Engineer: The target is an acetyltransferase from Idiomarinaceae.

Target sequence: MNIRFAKAADMPALTALEYQHYEAEGYPSAFLFQAYRQWPRMFWVAQTNREICGYVLAAPGEAKNEAWIMSALIGADYRGQGVGSILLQHALEELVSQGFKSIQLSVAPENTNALKLYEKLGFVIAERKDNYLGIGEHRVIMCFNASFSTCSNNA

Starting minibinder: SLLDFLARLLPEEARDNLEYLAKAFVRMGLIPAGATDEEAAKSVSSKGRDAMAQNAGYFLRKKKQ

Predicted starting complex, target first:
Amino acid sequence: MNIRFAKAADMPALTALEYQHYEAEGYPSAFLFQAYRQWPRMFWVAQTNREICGYVLAAPGEAKNEAWIMSALIGADYRGQGVGSILLQHALEELVSQGFKSIQLSVAPENTNALKLYEKLGFVIAERKDNYLGIGEHRVIMCFNASFSTCSNNA
Amino acid sequence: SLLDFLARLLPEEARDNLEYLAKAFVRMGLIPAGATDEEAAKSVSSKGRDAMAQNAGYFLRKKKQ
């Protein structure tokens, strides 16, 4: 498995992956293309041979040293194999190396597998927001603080 | 309407800039270009709403540039 920056040629495969997983509730292809153009160094894919296994997209936040993980999606055939952890770890290391100090994401509170994964990667719950995306669509905001991760070379 | 939809979705800080943000979201491909207000509000997916909430602060910072 190889982790690399997304390319324009990946966008059709990523659109198909979004549709396969989310159907109408996923990102439209226009957004994936524009995010790629806007933030090309914040968009990673995991690939094996000729197949995209998953992707992570990040974007800058309100403050210059802030970023959001906009999406972390693993193809169905690659779930439960640690691909999500490896890809997210790579993205976090890249974002920290680019100078981001705070990296945030939103996750449905019912998505216990994602919550456990993010906690293992060093995210902590920052806020719980009821009806964040509409009535009944609750989110937990989690934050990864790069300052803590840079202090622990030795114990 | 689209602006009412955005006012409910976005944080209070964004509410003085809803027309600007709507244009930014059209440019980002989160709202279809040329859609009516009703079509636009219906077309915004769950992930699209999440992206709007997350990106609003970025676009507000850029406006102040």
């Amino acid at each position: 498995m190889n982790i690399r920056f997304a390319k324009a040629a990946d966008m059709p495969a990523l659109t198909a992956l979004e549709y396969q997983h989310y159907e109408a509730e996923g990102y439209p292809s226009a957004f994936l293309f524009q995010a790629y153009r806007q933030w090309p160094r914040m968009f990673w894919v995991a690939q094996t041979n000729r197949e995209i296994c998953g992707y992570v997209l990040a974007a800058p936040g309100e403050a210059k040293n802030e970023a959001w993980i906009m999406s972390a999606l693993i193809g169905a055939d690659y779930r439960g194999q640690g691909v999500g952890s490896i890809l997210l770890q790579h993205a976090l290391e890249e974002l920290v190396s680019q100078g981001f100090k705070s990296i945030q994401l939103s996750v449905a509170p019912e998505n216990t597998n994602a919550l456990k994964l993010y906690e293992k990667l060093g995210f902590v719950i920052a806020e719980r927001k009821d009806n964040y995306l509409g009535i009944g669509e609750h989110r937990v905001i989690m934050c990864f603080n790069a300052s803590f991760s840079t202090c622990s070379n030795n114990a | 309407s689209l602006l009412d939809f955005l006012a409910r979705l976005l944080p209070e800080e964004a509410r003085d800039n809803l027309e600007y943000l709507a244009k930014a979201f059209v440019r980002m491909g989160l709202i279809p270009a040329g859609a009516t207000d009703e079509e636009a509000a219906k077309s915004v997916s769950s992930k699209g709403r999440d992206a709007m909430a997350q990106n609003a602060g970025y676009f507000l910072r850029k406006k102040k540039q």

Every structure and every effect on binding here is computed by a predictive model, not measured.

The first mutant is L30F. In a binder loop, L30 rests against the target's F31. How does it fare?

Analyst: It ranks far lower than the starting design, which remains our template. No reliable bound arrangement emerges, so there are no new contacts to read. Phenylalanine is still hydrophobic, but its rigid ring may not fit where leucine does.

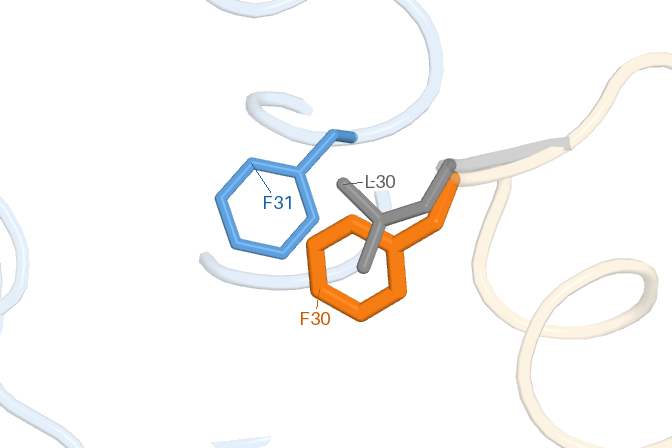
L30F is overlaid on the earlier pose beside target F31, with the old side chain gray, the new one orange and the target blue. Dashes in these pictures mark polar contacts in a single prediction; the text counts only contacts that most of the models share.

Engineer: What about R27K, L30W, A53G and Y58V together? R27 in helix 2 grazes target Q34, and L30 meets target F31. In helix 4, A53 touches target Y132, while Y58 lies against target W39 and P60.

Analyst: A large predicted loss, with no dependable placement of the binder. Tryptophan may crowd the loop while glycine and valine remove packing surface, but no single swap can be blamed.

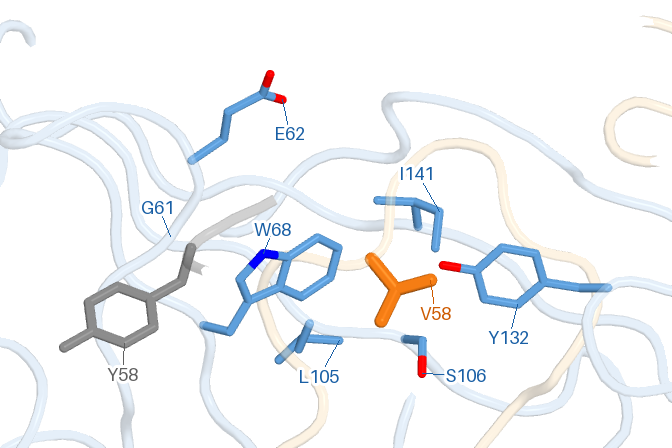
Y58V is overlaid on the earlier pose, with target residues including G61, W68 and Y132.

Engineer: Take K47R, G48D, A51F and Q54K, all in helix 4. K47 forms a salt bridge with target E18, hydrogen-bonds to target S71 and lies along target Y22 and Y27. A51 also meets that Y27, which G48 only brushes. Q54 contacts target W68, M70 and S106.

Analyst: This mutant ranks far lower, and its binding position is uncertain. Bulkier side chains and new charges along a closely fitted helix could each contribute.

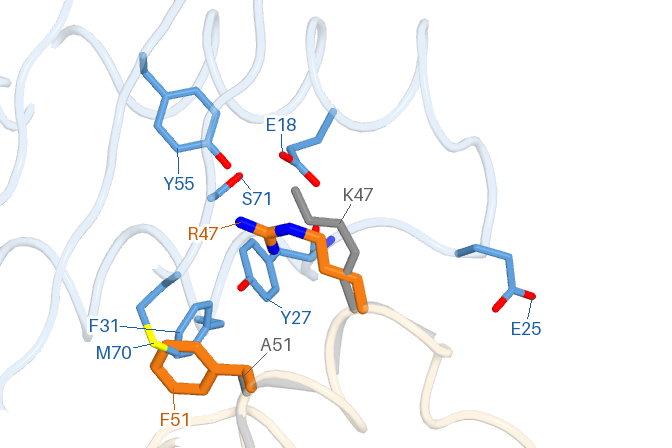
K47R and A51F are superimposed on the earlier pose near target E18, Y27, F31 and S71.

Engineer: And G48Q with A53Q? G48 just reaches target Y27, and A53 sits against target Y132.

Analyst: That is a predicted gain, and it becomes the template. Q48 leans on target P28, while Q53 keeps the packing against target Y132 and adds a hydrogen bond to its backbone. These additions seem to outweigh the contacts lost between binder L9, S46 and Q54 and target L133, E25 and S106, respectively. Replacing glycine may also steady the helix, though neither swap is tested alone.

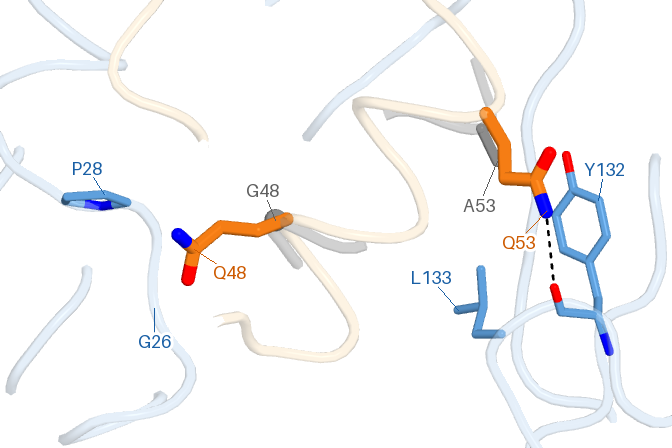
A53Q and G48Q appear with target G26, P28, Y132 and L133.

Engineer: Next come S45Y, S46Q, K47N and Y58N. S45, just before helix 4, hydrogen-bonds to the backbone of target E25, and S46 to target E137. K47 pairs with target E18, and Y58 covers target W39 and P60.

Analyst: The predicted loss is large, and no convincing complex forms. Asparagine offers neither lysine's charge nor tyrosine's broad ring, so helix 4 plausibly loses support at separate points. The serine swaps may matter too.

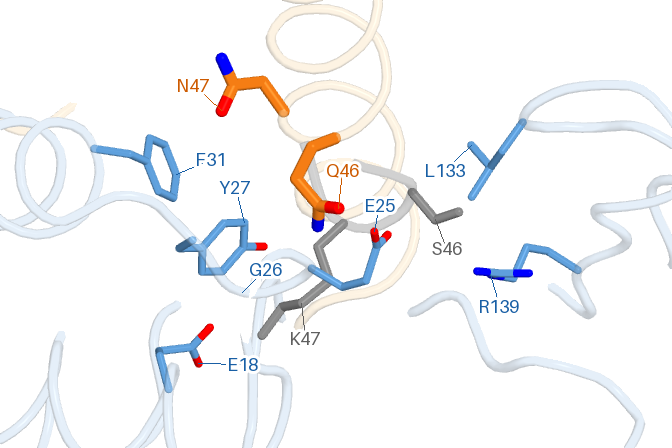
K47N and S46Q are overlaid on the earlier pose near target E18, E25, Y27 and R139.

Engineer: How about G29W alone? This binder loop glycine lightly touches target P28, A30 and F31.

Analyst: It ranks far below the template, without a trustworthy docking position. There is probably little room for tryptophan, or the turn after helix 2 may need backbone angles that favor glycine.

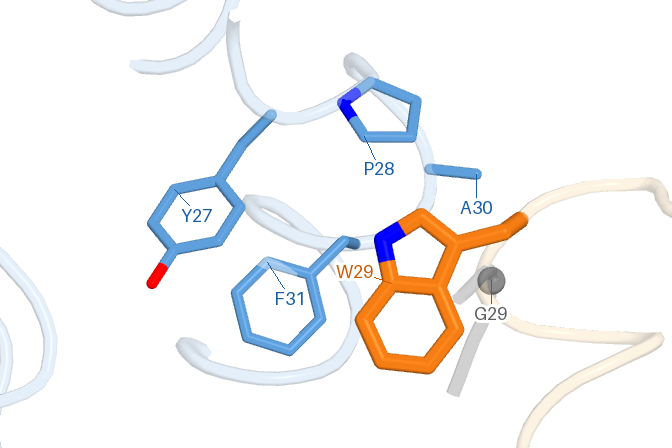
G29W is superimposed on the earlier pose beside target Y27, P28, A30 and F31.

Engineer: What does N17D do? N17, in binder helix 2, has no consistent contact with the target.

Analyst: It ranks higher and is carried forward. D17 makes no lasting contact either, although binder L9 now settles against target L133 and binder Q54 against target M70. The effect may be indirect, through the binder's fold or charge; the contacts don't explain it.

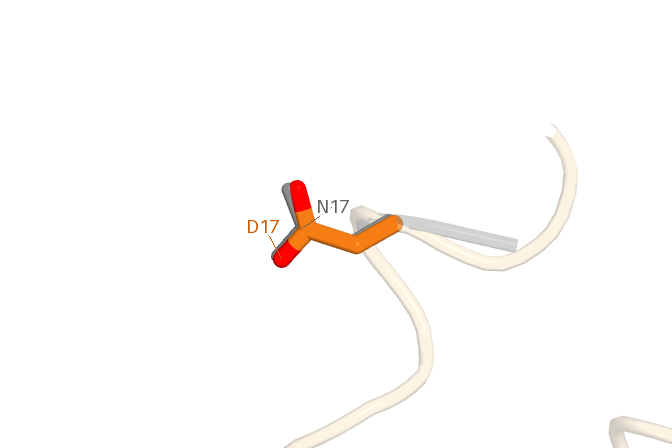
N17D is shown with no target residue close enough to draw.

Engineer: Now N55W. From helix 4, N55 skims target F31, W39, A59 and M70.

Analyst: It brings a large predicted loss. W55 does press against target F31, Q34, Q38 and W39, but other contacts shift. Binder M28 loses target W39 and gains a backbone hydrogen bond with target F31, binder S46 switches from target E137 to R139, and binder L9 leaves target L133. The large ring may be wedging the binder out of its preferred seat.

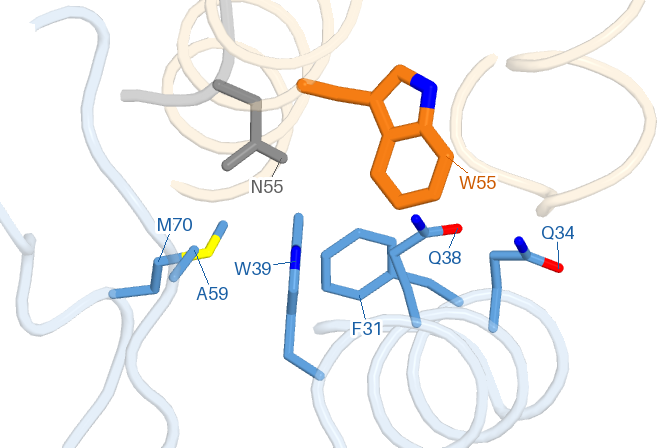
N55W is shown among target F31, Q34, Q38, W39 and M70.

Engineer: And D50E? In helix 4, D50 hydrogen-bonds to target S106 and rests on target L133.

Analyst: This one ranks lower. E50 keeps both contacts and forms a salt bridge with target R139, but binder L9 and Q54 lose their packing against target L133 and M70, respectively. The longer side chain may nudge the helix, costing more than the salt bridge returns.

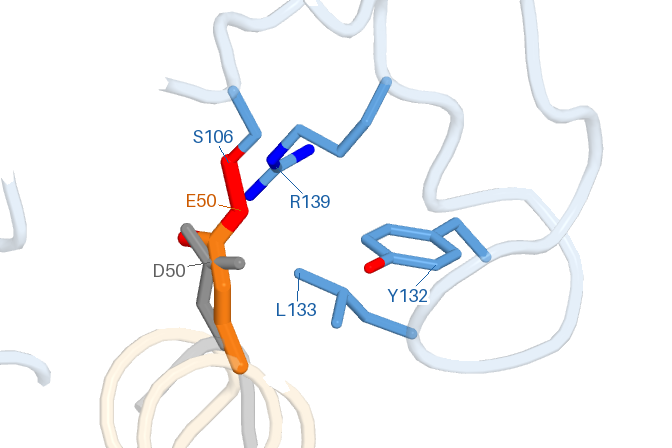
D50E appears with target S106, Y132, L133 and R139.

Engineer: What happens with M28P? M28, at the end of binder helix 2, nestles against target F31, Q34 and W39.

Analyst: The mutant falls far below the template and cannot be placed with confidence. Proline lacks methionine's reach and cannot donate a backbone hydrogen bond, so it likely disturbs both packing and helix.

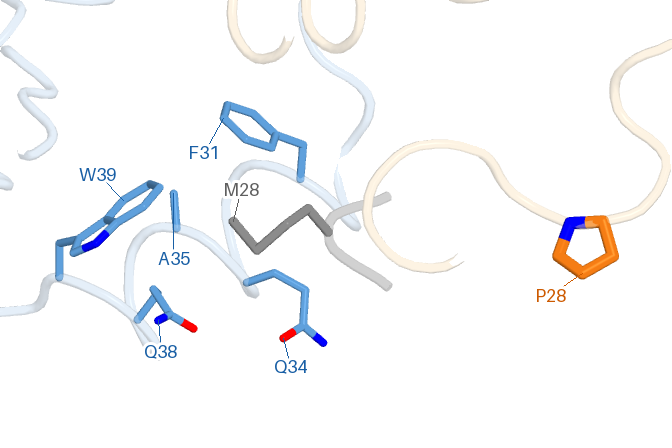
M28P is overlaid on the earlier pose near target F31, Q34, Q38 and W39.

Engineer: Consider K47N with D50I. K47 engages target E18, Y22, Y27 and S71, while D50 meets target S106 and L133.

Analyst: Together they give a large predicted loss and no clear binding mode. Asparagine cannot keep the salt bridge, and isoleucine's side chain cannot hydrogen-bond. Either could be responsible.

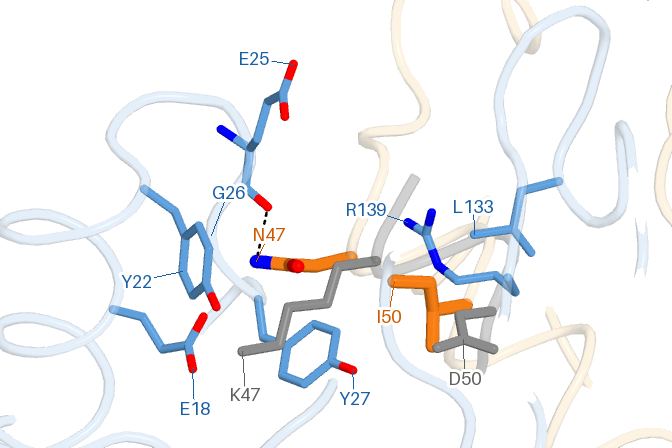
K47N and D50I are shown with target E18, Y22, Y27, L133 and R139.

Engineer: What if D50W alone replaces that aspartate beside target S106 and L133?

Analyst: It ranks far lower, leaving the complex unresolved. Since even glutamate is a predicted loss, this position seems to suit a short polar side chain.

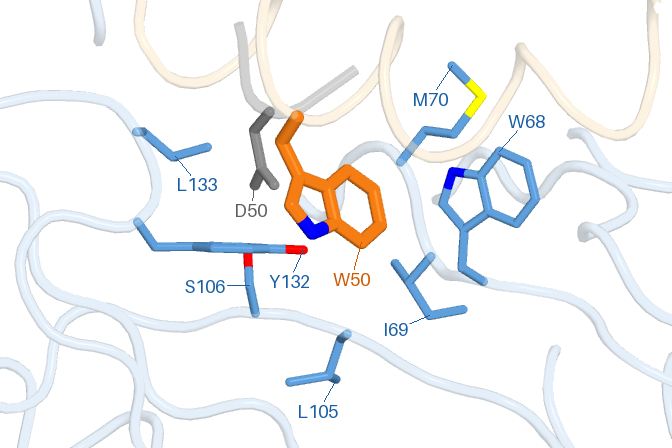
D50W appears with target residues including W68, S106, Y132 and L133.

Engineer: Next are A14S, A24Q, Q53K and N55L. A14 in a loop and A24 in helix 2 have no regular target partners. Q53 lies on target Y132 and bonds to its backbone, and N55 only skirts target F31, W39, A59 and M70.

Analyst: The combination ranks higher and becomes the template. L55 fits against target F31, W39 and M70, K53 preserves the contacts with target Y132, and S14 and Q24 still lack steady partners. Binder Y58 picks up target G61, while binder L9 and R49 stop packing against target L133. Leucine plausibly fills the hydrophobic patch without tryptophan's bulk, but the gain belongs to the four swaps together.

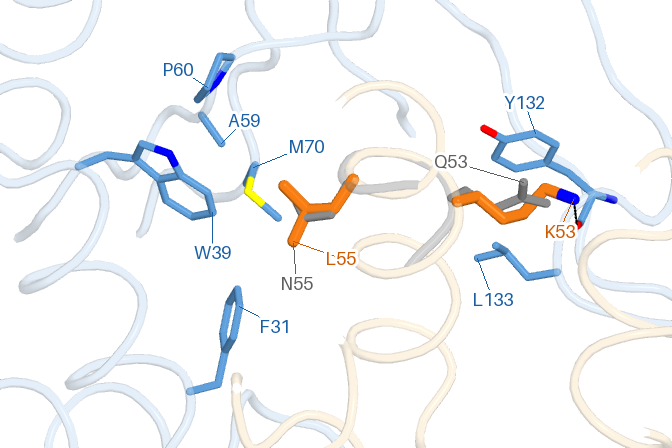
N55L and Q53K are shown with target F31, W39, M70 and Y132.

Engineer: How do A51F and K53E fare? A51 lightly meets target Y27, F31 and M70, and K53 holds target Y132.

Analyst: They rank far lower, with no credible bound position. A51F also appears in an earlier mutant with a large predicted loss, suggesting that space there is tight. It is never isolated, though, and the charge reversal at 53 could contribute.

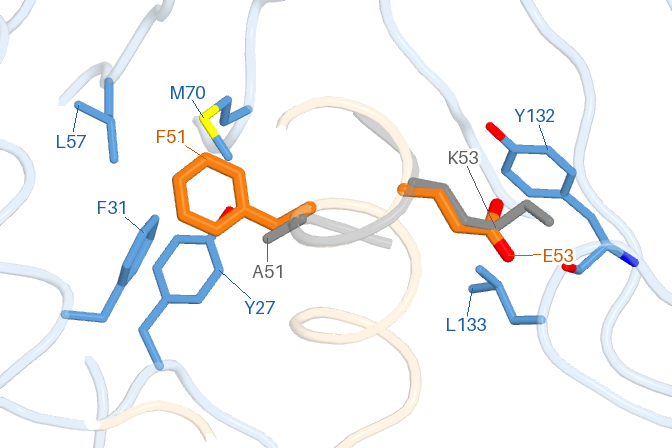
A51F and K53E are overlaid on the earlier pose near target Y27, F31, M70 and Y132.

Engineer: What about R49Y and R61M, both in helix 4? R49 forms a salt bridge with target E137 and hydrogen-bonds to the backbone of target L133. R61 bonds to the backbone of target G61 and E62.

Analyst: The result is a predicted loss. Y49 merely rests against target L133, and M61 hardly reaches target E62. Binder S46 and K53 also lose their hydrogen bonds to target E137 and Y132, respectively. Packing alone apparently cannot replace the arginines' polar contacts, though their separate shares are unknown.

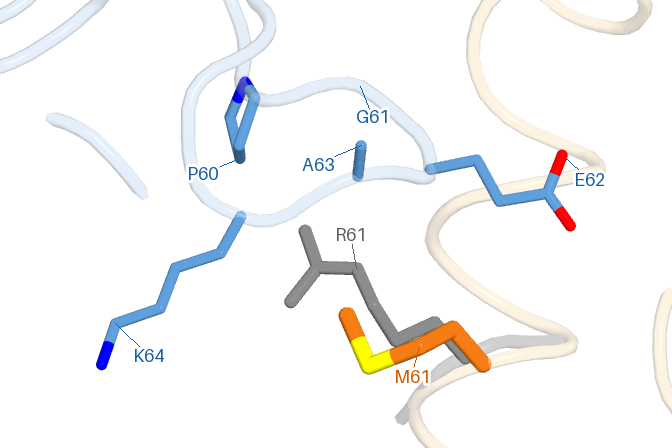
R61M appears beside target P60, G61, E62, A63 and K64.

Engineer: And Q48M, A51P, K53I and Y58R? Q48 touches target P28, A51 grazes target Y27, F31 and M70, K53 meets target Y132, and Y58 lies over target W39, P60 and G61.

Analyst: This mutant ranks far below the template, and its placement is unreliable. Proline may kink helix 4, and arginine puts a charge where an aromatic ring sat, but the causes cannot be separated.

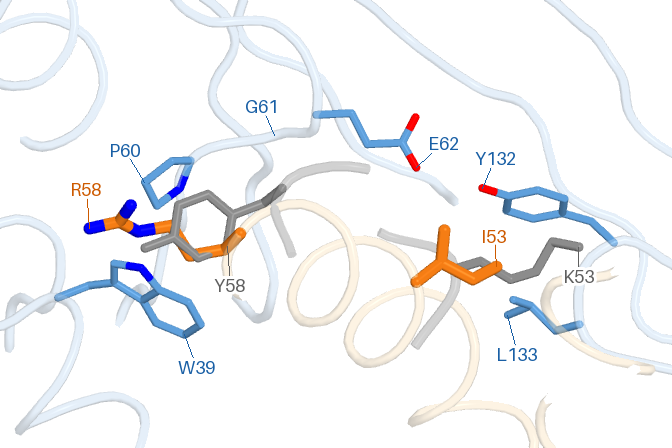
Y58R and K53I are shown with target W39, P60, G61 and Y132.

Engineer: Which design comes out best overall?

Analyst: The one carrying A14S, N17D, A24Q, G48Q, A53K and N55L relative to the start. It ranks far higher than the starting design, and its predicted interface is confident.

Final sequence: SLLDFLARLLPEESRDDLEYLAKQFVRMGLIPAGATDEEAAKSVSSKQRDAMKQLAGYFLRKKKQ

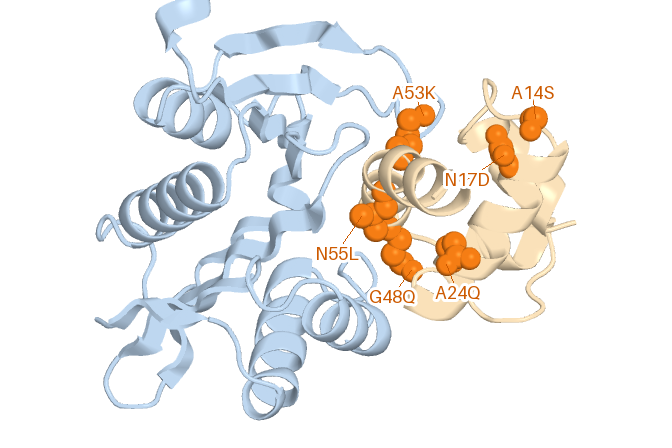
The whole final complex shows the target in pale blue and the binder in pale orange, with side chains that differ from the start as orange spheres.

Engineer: So what does this target want from a binder?

Analyst: The predictions favor an interface carried mainly by helix 4, with help from M28 and L30. Binder M28, L30 and L55 supply medium-sized hydrophobic side chains around target F31, and aromatic Y58 covers target W39 and P60.

They also favor polar groups of suitable reach: positive K47 and R49 for target E18 and E137, short D50 for target S106, and R61 for the backbone of target G61 and E62. Glutamine or lysine at binder position 53 suits target Y132, while binder Q48 and Q54 lie against target P28 and W68. Several of these preferences rest on combined swaps.

The changes to avoid are large rings at binder positions 29, 30, 50, 55 and probably 51, proline in the contacting helices, and removal of the charged anchors. An added contact seems to help only when the rest of the binder can stay comfortably seated.